The target is a bacterial protein of the DUF1273 family.

Target sequence: MSLNIYTVSFFGHRELPNLFALEDKLMSILRNLINSKEYVEFLVGRDGDFDLLASAAIKRAVASYGNGNTHFTLVLPYMKAEYRNNEKEYLNYYDEVEVCAESSEAHPKSAIFERNKQMIIRSDLVICAIERKSGGAAKAVKYAEQHGKKIINLFDDEAVDKLP

The binder is a 90-residue minibinder that starts as: LYLTKDYKSYIVSVKIKDNQEIKLAKRVKMDLGGEEATLYFLGKKDNVLIFKVRAGKDFTKEDVKEVVKQYLDKEGIEYDEDSIEVEEYR

Co-folded model of the target and the binder:
């Protein structure tokens, strides 16, 4: 008997000035995922404002609605001194910290995108906060579209209605 | 930039004897023959325990099964050895 793990990854712009508008919508989506799926794995980066917002929302949702059915993973594009030097703090916040092997072997300029591709490959759902077509998050979402992944953009007025 | 060890992840299921109270840490490090593996307790479904095991690429499925057995033995949990299933996970 295998566990049905529903894997969700998150991509958004590094600078997001209107965070409060996104958080409520994201919390609604996270609650529905936690309550409707047998098990949920959340994959996040730590590259900017949206990653921090998503991480905080995940922690809040797990605390509020969790039933022991979640796993919260930080995926690093390569080993970072900040993680190495603060491992206990990181593992107190995330359930797991994974260093992506494929992106660690990549050129530094492409490592973040390679990490994002590997997260998308693993995912059943991509949640994003994208307003413009440029930037690393937009490239990640385009990759997800090209690979047939289900995508929910938090800027879409109907984002909550698109839950699986 | 530092090179990282190649790891593989596995999902492991194991059936336990009825009515055992399960109080397992979310994360534990185990060692098999000098090679480290990390076990994540994902939960219990009926009488089946589910783990994610992250291990170096040189671990075989048999090694993953063995490290889970050693952990359950260490914790004093009674399980059906023949029920253990190991599946590669991403």
């Amino acid at each position: 008997m295998s566990l049905n793990i529903y894997t969700v990854s998150f991509f958004g712009h590094r600078e997001l000035p209107n965070l409060f508008a996104l958080e409520d919508k994201l919390m609604s989506i996270l609650r529905n995922l936690i309550n409707s799926k047998e098990y949920v794995e959340f994959l996040v980066g730590r590259d900017g404002d949206f990653d921090l917002l998503a991480s905080a929302a995940i922690k809040r949702a797990v605390a509020s609605y969790g039933n022991g059915n979640t796993h919260f993973t930080l995926v690093l594009p390569y080993m970072k001194a900040e993680y190495r030097n603060n491992e206990k703090e990181y593992l107190n916040y995330y359930d797991e910290v994974e260093v992506c092997a494929e992106s660690s072997e990549a050129h530094p300029k492409s490592a973040i995108f390679e990490r994002n591709k590997q997260m998308i490959i693993r995912s059943d759902l991509v949640i994003c906060a994208i307003e413009r077509k440029s930037g690393g998050a937009a490239k990640a979402v385009k990759y997800a579209e090209q690979h047939g992944k289900k995508i929910i953009n938090l800027f879409d007025d109907e984002a909550v209605d698109k839950l699986p | 930039l530092y090179l990282t060890k190649d790891y593989k992840s596995y999902i492991v299921s194991v059936k336990i004897k009825d009515n055992q109270e399960i109080k397992l840490a979310k994360r534990v490090k185990m060692d098999l023959g000098g090679e480290e593996a990390t076990l994540y307790f994902l939960g219990k479904k009926d009488n089946v325990l589910i783990f994610k095991v992250r291990a170096g690429k040189d671990f075989t499925k048999e090694d993953v099964k063995e490290v889970v057995k050693q952990y359950l033995d260490k914790e004093g949990i009674e399980y059906d050895e023949d029920s253990i299933e190991v599946e590669e996970y991403r």

The site spans several target strands and their flanking loops and helices. It includes hydrophobic residues near the target's N-terminus (Met1, Leu3, Ile5), the rings of Tyr39 and His71, and an acid-rich stretch from Asp95 to Val99. The binder faces it with its own strands and loops.

All structures and outcomes here come from computational prediction, and none has been measured. Each variant is made from, and compared with, the best design so far, called the incumbent.

## Variant 1: R90K

Once R90K is in the sequence, predicted affinity is essentially unchanged. Arg90, the binder's last residue, only grazes target Arg122. Lysine hydrogen-bonds to that residue's backbone and forms a salt bridge with target Asp124, while binder Lys29 pairs with target Glu87. Such pairs may gain little because water competes for them. The starting design remains the incumbent.

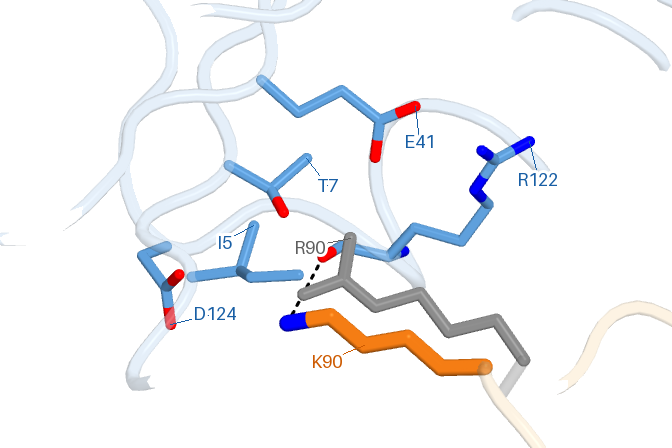
R90K near target Glu41, Arg122 and Asp124, with the old side chain gray, the new one orange and target residues blue. Each close-up shows one of several predicted models, with close polar atoms joined by dashes; only those that persist from model to model count as bonds in the text.

## Variant 2: I50F

Consider I50F, which is predicted to improve binding. On the binder's fourth strand, Ile50 rests against target Leu3 alone, whereas phenylalanine reaches Met1, Ser2 and Leu3. The broader ring probably helps by burying more of the target's N-terminus, although a salt bridge also appears between binder Arg90 and target Glu98. I50F is carried forward.

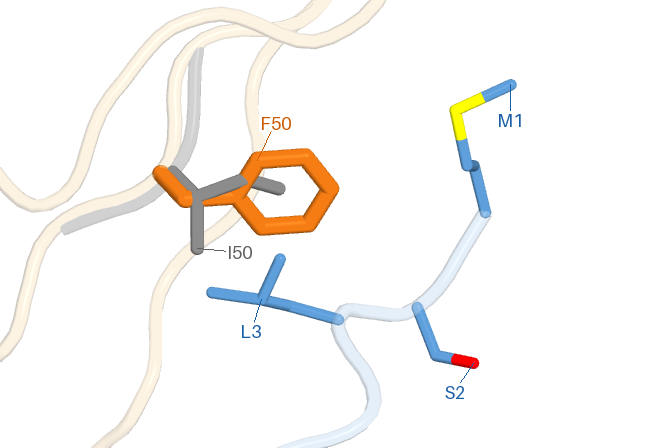
I50F beside target Met1, Ser2 and Leu3.

## Variant 3: T4S

The T4S variant seems, in the prediction, to bind about as strongly as the incumbent. Thr4, in the binder's N-terminal loop, leans on target Val99. Serine makes a backbone-to-backbone hydrogen bond there instead, touches Cys100 and bonds to the backbone of Ala101. Trading a methyl group for polar contacts appears to be an even exchange, and Thr4 stays.

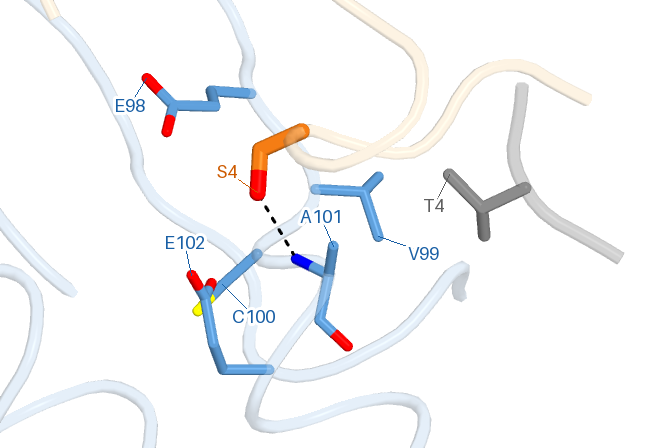
T4S near target Val99, Cys100 and Ala101, with the old binder laid onto the new pose.

## Variant 4: T4I

With T4I in place, computed affinity stays about level. Isoleucine replaces the loop residue's hydroxyl with hydrocarbon and touches target Met79 as well as Val99. Binder Tyr2 also settles against target Arg84, while binder Arg90 loses both its salt bridge to Glu98 and its proximity to the like-charged Arg122. The edit is not kept.

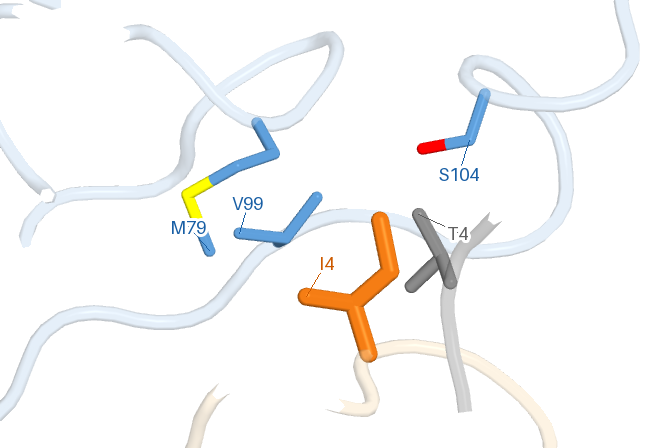
T4I beside target Met79, Val99 and Ser104.

## Variant 5: D18E

Consider D18E, which is expected to leave binding much as it is. Neither acid makes lasting contact with the target from this binder loop, so an extra methylene has little to act on. Elsewhere, binder Thr4 gains a hydrogen bond to target Ser104, and Arg90 loses its salt bridge to target Glu98. The incumbent stands.

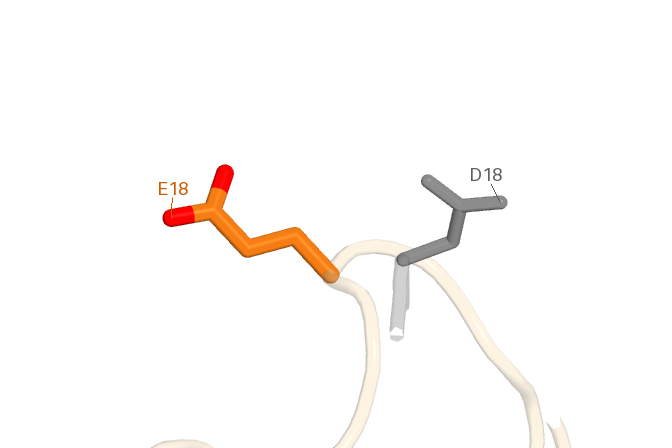
D18E, with no target residue close enough to draw.

## Variant 6: K26S+Y40F+R54S+E85M

As modelled, the K26S+Y40F+R54S+E85M variant binds less strongly than the incumbent. The binder's loop residue Lys26 hydrogen-bonds to the backbone of target Thr70 and lies against Asp95, while Arg54, on the fourth strand, pairs with target Glu96 and Glu98. The short serines keep none of this.

Phe40 preserves the tyrosine's packing against target His71 and Glu96, and Met85 gives up only a faint contact with target Met1. The lost polar contacts are a plausible cause, but no single edit can be blamed. All four are dropped.

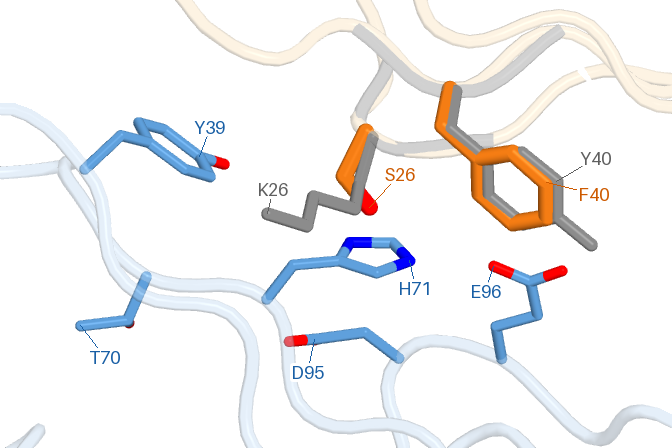
Y40F and K26S near target Thr70, His71, Asp95 and Glu96.

## Variant 7: Y40R

Once Y40R is in the sequence, predicted affinity is far lower. Tyr40, on the binder's third strand, lies against target His71 and Glu96. Arginine touches both and adds a hydrogen bond to the backbone of Asp95, while binder Leu3 meets target Val99. However, binder Lys26 loses its bond to target Thr70.

A flexible, charged chain is probably a poor substitute for a flat ring here, even with acids nearby. Tyr40 stays.

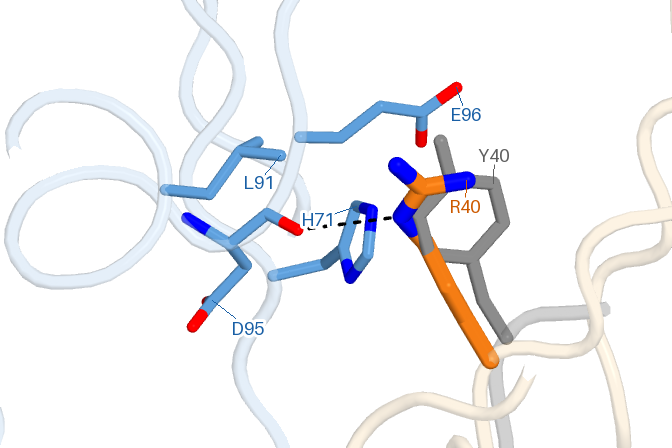
Y40R beside target His71, Asp95 and Glu96.

## Variant 8: L1I+L3N+N19G+F59H

Consider L1I+L3N+N19G+F59H, which improves predicted binding. None of the four original loop residues holds a steady target contact. Now binder Ile1 nestles among target Met79, Tyr83, Glu87 and Val97, and its backbone hydrogen-bonds to Glu87. Binder Asn3 touches target Val99 and bonds to Ser104. Gly19 and His59 remain unengaged.

Binder Tyr2 and Thr4 also form backbone-to-backbone hydrogen bonds with target Val99, much as neighbouring strands do, and Thr4 packs against Glu98 while Arg54 ceases to. This docking of the binder's N-terminus probably explains the gain, though no edit is isolated. All four are carried forward.

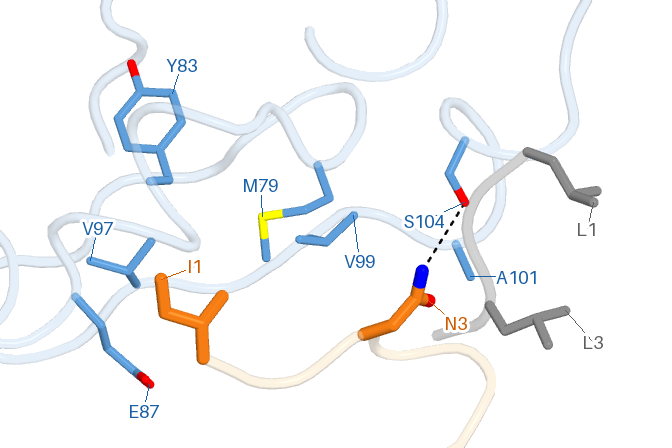
L1I and L3N near target Met79, Tyr83, Glu87, Val97, Val99 and Ser104, with the old binder laid onto the new pose.

## Variant 9: I1L+R27Q+L42A+K45N

It seems from the prediction that I1L+R27Q+L42A+K45N binds far less strongly than the incumbent. Leu1 keeps the contacts of Ile1, so suspicion falls on the three strand edits. Binder Arg27 bonds to the backbones of target Leu91 and Asp95, whereas glutamine merely brushes Asp95. Ala42 still touches target Tyr39 but no longer reaches Leu3. Asn45 forfeits the lysine's salt bridge to target Glu38 and its bond to the backbone of Ser2.

Binder Tyr40 also slips off target Glu96. New hydrogen bonds from binder Ser13 and Lys26 evidently do not compensate, and the incumbent stands.

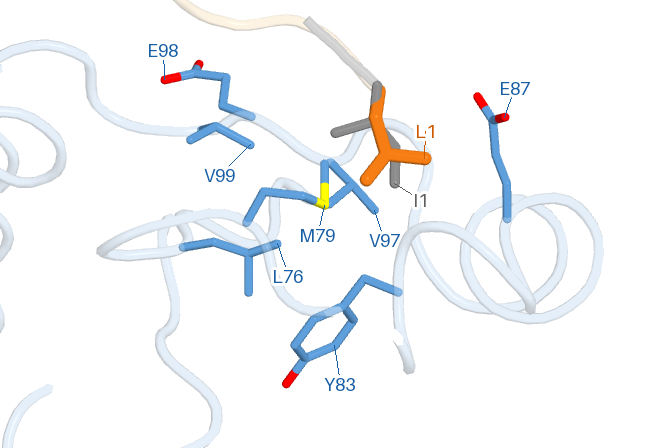
I1L among target Met79, Tyr83, Glu87 and Val97.

## Variant 10: K5I+V48A+F50W+R54Q

With K5I+V48A+F50W+R54Q in the sequence, computed affinity falls sharply. On the binder's fourth strand, Ala48 loses the valine's contact with target Met1, Trp50 covers the same residues as phenylalanine, and Gln54 gives up the salt bridges to target Glu96 and Glu98. Loop position 5 only skims the target either way.

Farther off, binder Ile1 loses packing against target Met79 and Glu87, and Tyr2 loses its backbone bond to Val99. Together the edits may shift how the binder sits. None is kept.

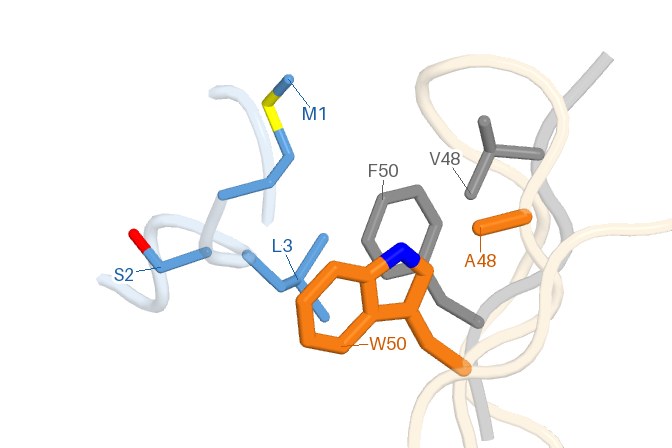
F50W and V48A beside target Met1, Ser2 and Leu3.

## Variant 11: R54G

Consider R54G, which leaves predicted binding about the same. Glycine removes the binder's salt bridges from this position to target Glu96 and Glu98 and offers nothing in return. Their attraction may only just repay the cost of stripping water from the charges. This suggests that losing Arg54 does not by itself explain variants 6 and 10. The incumbent retains the arginine.

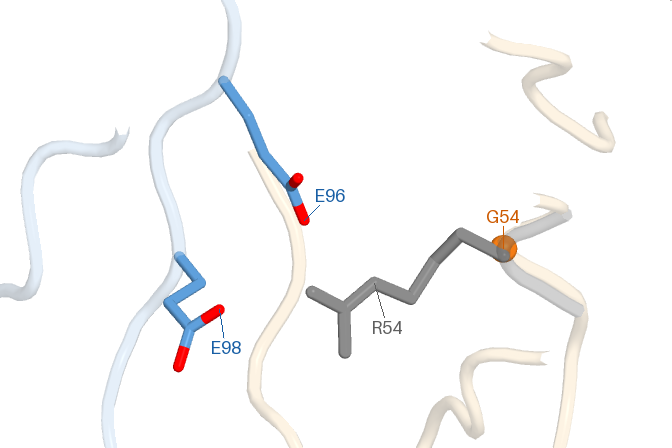
R54G near target Glu96 and Glu98.

## Variant 12: Y40D

The Y40D variant is modelled as binding far less strongly than the incumbent. Aspartate loses the ring's packing against target His71 and Glu96 and places a negative charge beside Glu96. Binder Thr4 comes off target Glu98, and Lys26 again loses its bond to target Thr70.

Repulsion probably contributes, but since arginine also fares badly, the missing ring is the likelier common cause. Tyr40 stays.

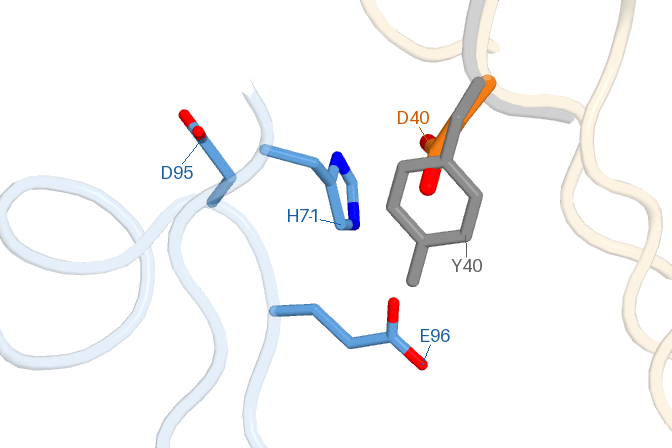
Y40D beside target His71, Asp95 and Glu96.

## Variant 13: I11A+D46A+F50Y+R54Q

Once I11A+D46A+F50Y+R54Q is introduced, expected affinity is lower. Ala11, on the binder's first strand, loses the isoleucine's contact with target Ile5. Tyr50 touches target Leu3 but no longer Met1 or Ser2, and binder Lys45 loses its bond to Ser2. Gln54 swaps salt bridges for a hydrogen bond to target Glu96, while loop position 46 makes no lasting contact either way.

Because Arg54 appears dispensable, thinner packing over the target's N-terminus is the more plausible cause. The edits are discarded.

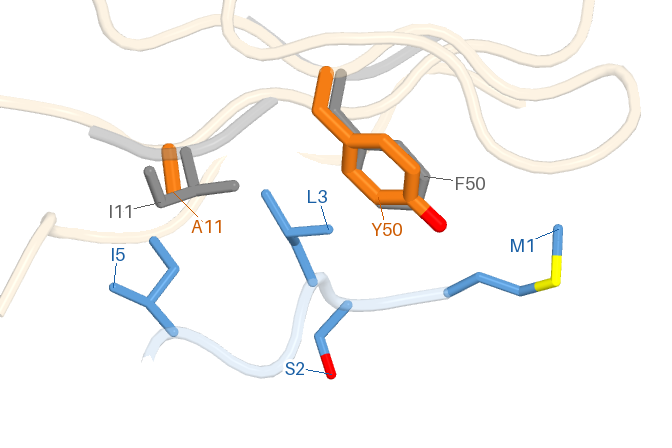
F50Y and I11A near target Met1, Ser2, Leu3 and Ile5.

## Variant 14: G43M+F50V+Y89S+R90K

Consider G43M+F50V+Y89S+R90K, which has little net effect on computed binding. On the binder's third strand, Met43 reaches target Leu3 and Tyr39, where glycine has no steady contact. Lys90 stays against target Arg122 and adds a salt bridge to Glu41. Meanwhile, Val50 keeps only target Leu3, and Ser89 loses the tyrosine's packing against target Ile5 and its hydrogen bond to Glu41. Gains and losses may cancel, and the incumbent stands.

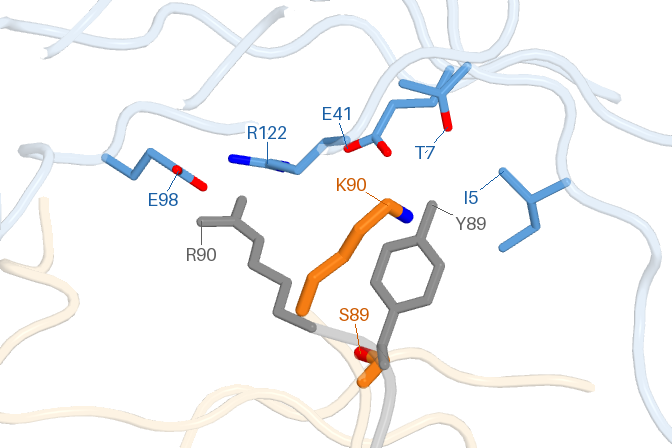
R90K and Y89S near target Ile5, Glu41 and Arg122.

## Variant 15: G43M

The G43M variant seems, by prediction, to bind more strongly than the incumbent. Where glycine offers no side chain, methionine lays a flexible hydrophobic one against target Leu3 and Tyr39, probably extending the patch covered by binder Leu42. Binder Lys26 also gains a salt bridge to target Asp95, and Glu85 a bond to the backbone of target Met1.

This suggests that the other edits in variant 14 together offset the benefit. G43M is carried forward.

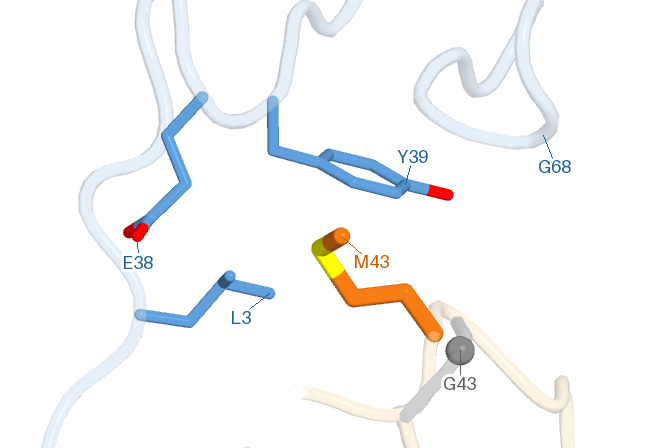
G43M beside target Leu3, Glu38, Tyr39 and Gly68.

## Variant 16: R90D

With R90D in place, predicted affinity hardly moves. Binder Arg90 rests against target Arg122 despite their like charges. Aspartate removes that repulsion but also most of the contact, and forms no salt bridge, so the effects may balance. The edit is not kept.

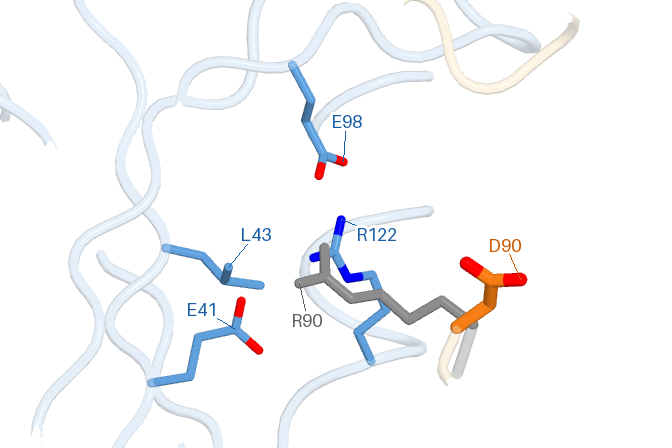
R90D near target Glu41, Glu98 and Arg122.

## Variant 17: R90K

Consider R90K on the present incumbent, where it is again predicted to leave binding about the same. Lysine keeps the arginine's packing against target Arg122 and adds hydrogen bonds to that residue's backbone and to target Thr7. A chain end may be too mobile to profit from them. Arg90 stays.

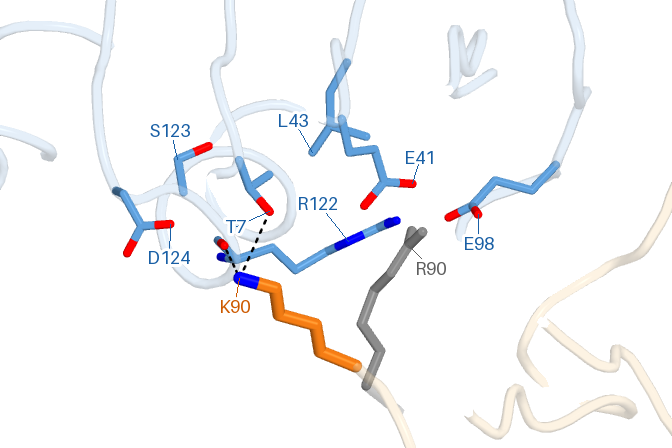
R90K near target Thr7, Glu41 and Arg122.

## What the target wants

The best design is variant 15, which carries L1I+L3N+N19G+G43M+I50F+F59H and is predicted to bind far better than the start.

Final sequence: IYNTKDYKSYIVSVKIKDGQEIKLAKRVKMDLGGEEATLYFLMKKDNVLFFKVRAGKDHTKEDVKEVVKQYLDKEGIEYDEDSIEVEEYR

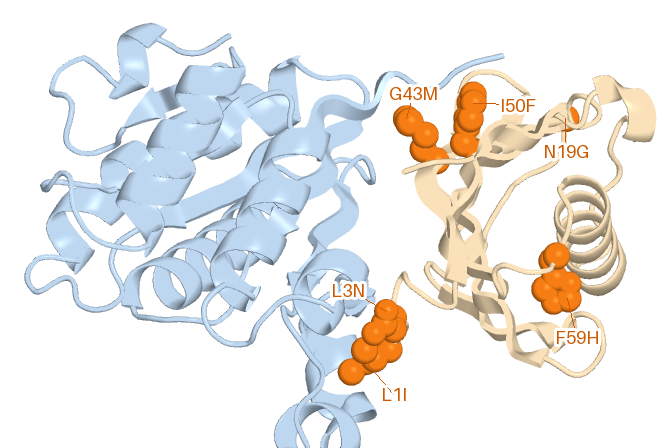
The whole final complex, with the target pale blue, the binder pale orange and side chains that differ from the start as orange spheres.

The predictions favor hydrophobic cover over target Met1, Leu3 and Tyr39. Phenylalanine at binder position 50 and methionine at 43 each help as single edits. Binder Ile11, Leu42 and Val48 also look worth keeping, though they are shortened only alongside other edits. At binder position 40, the predictions favor an aromatic ring against target His71 and Glu96, with tyrosine the best supported.

They also favor a docked binder N-terminus, with a branched hydrophobic residue at position 1, backbone pairing with target Val99, and perhaps asparagine at 3. Long, basic side chains at binder positions 26, 27 and 45 appear useful for reaching target backbone groups and acids, again on the evidence of combined edits.

The changes to avoid are a charge at position 40 and trimming several contacting side chains at once. The single edits tried at binder positions 4, 18, 54 and 90 make little predicted difference, even when they add or remove salt bridges.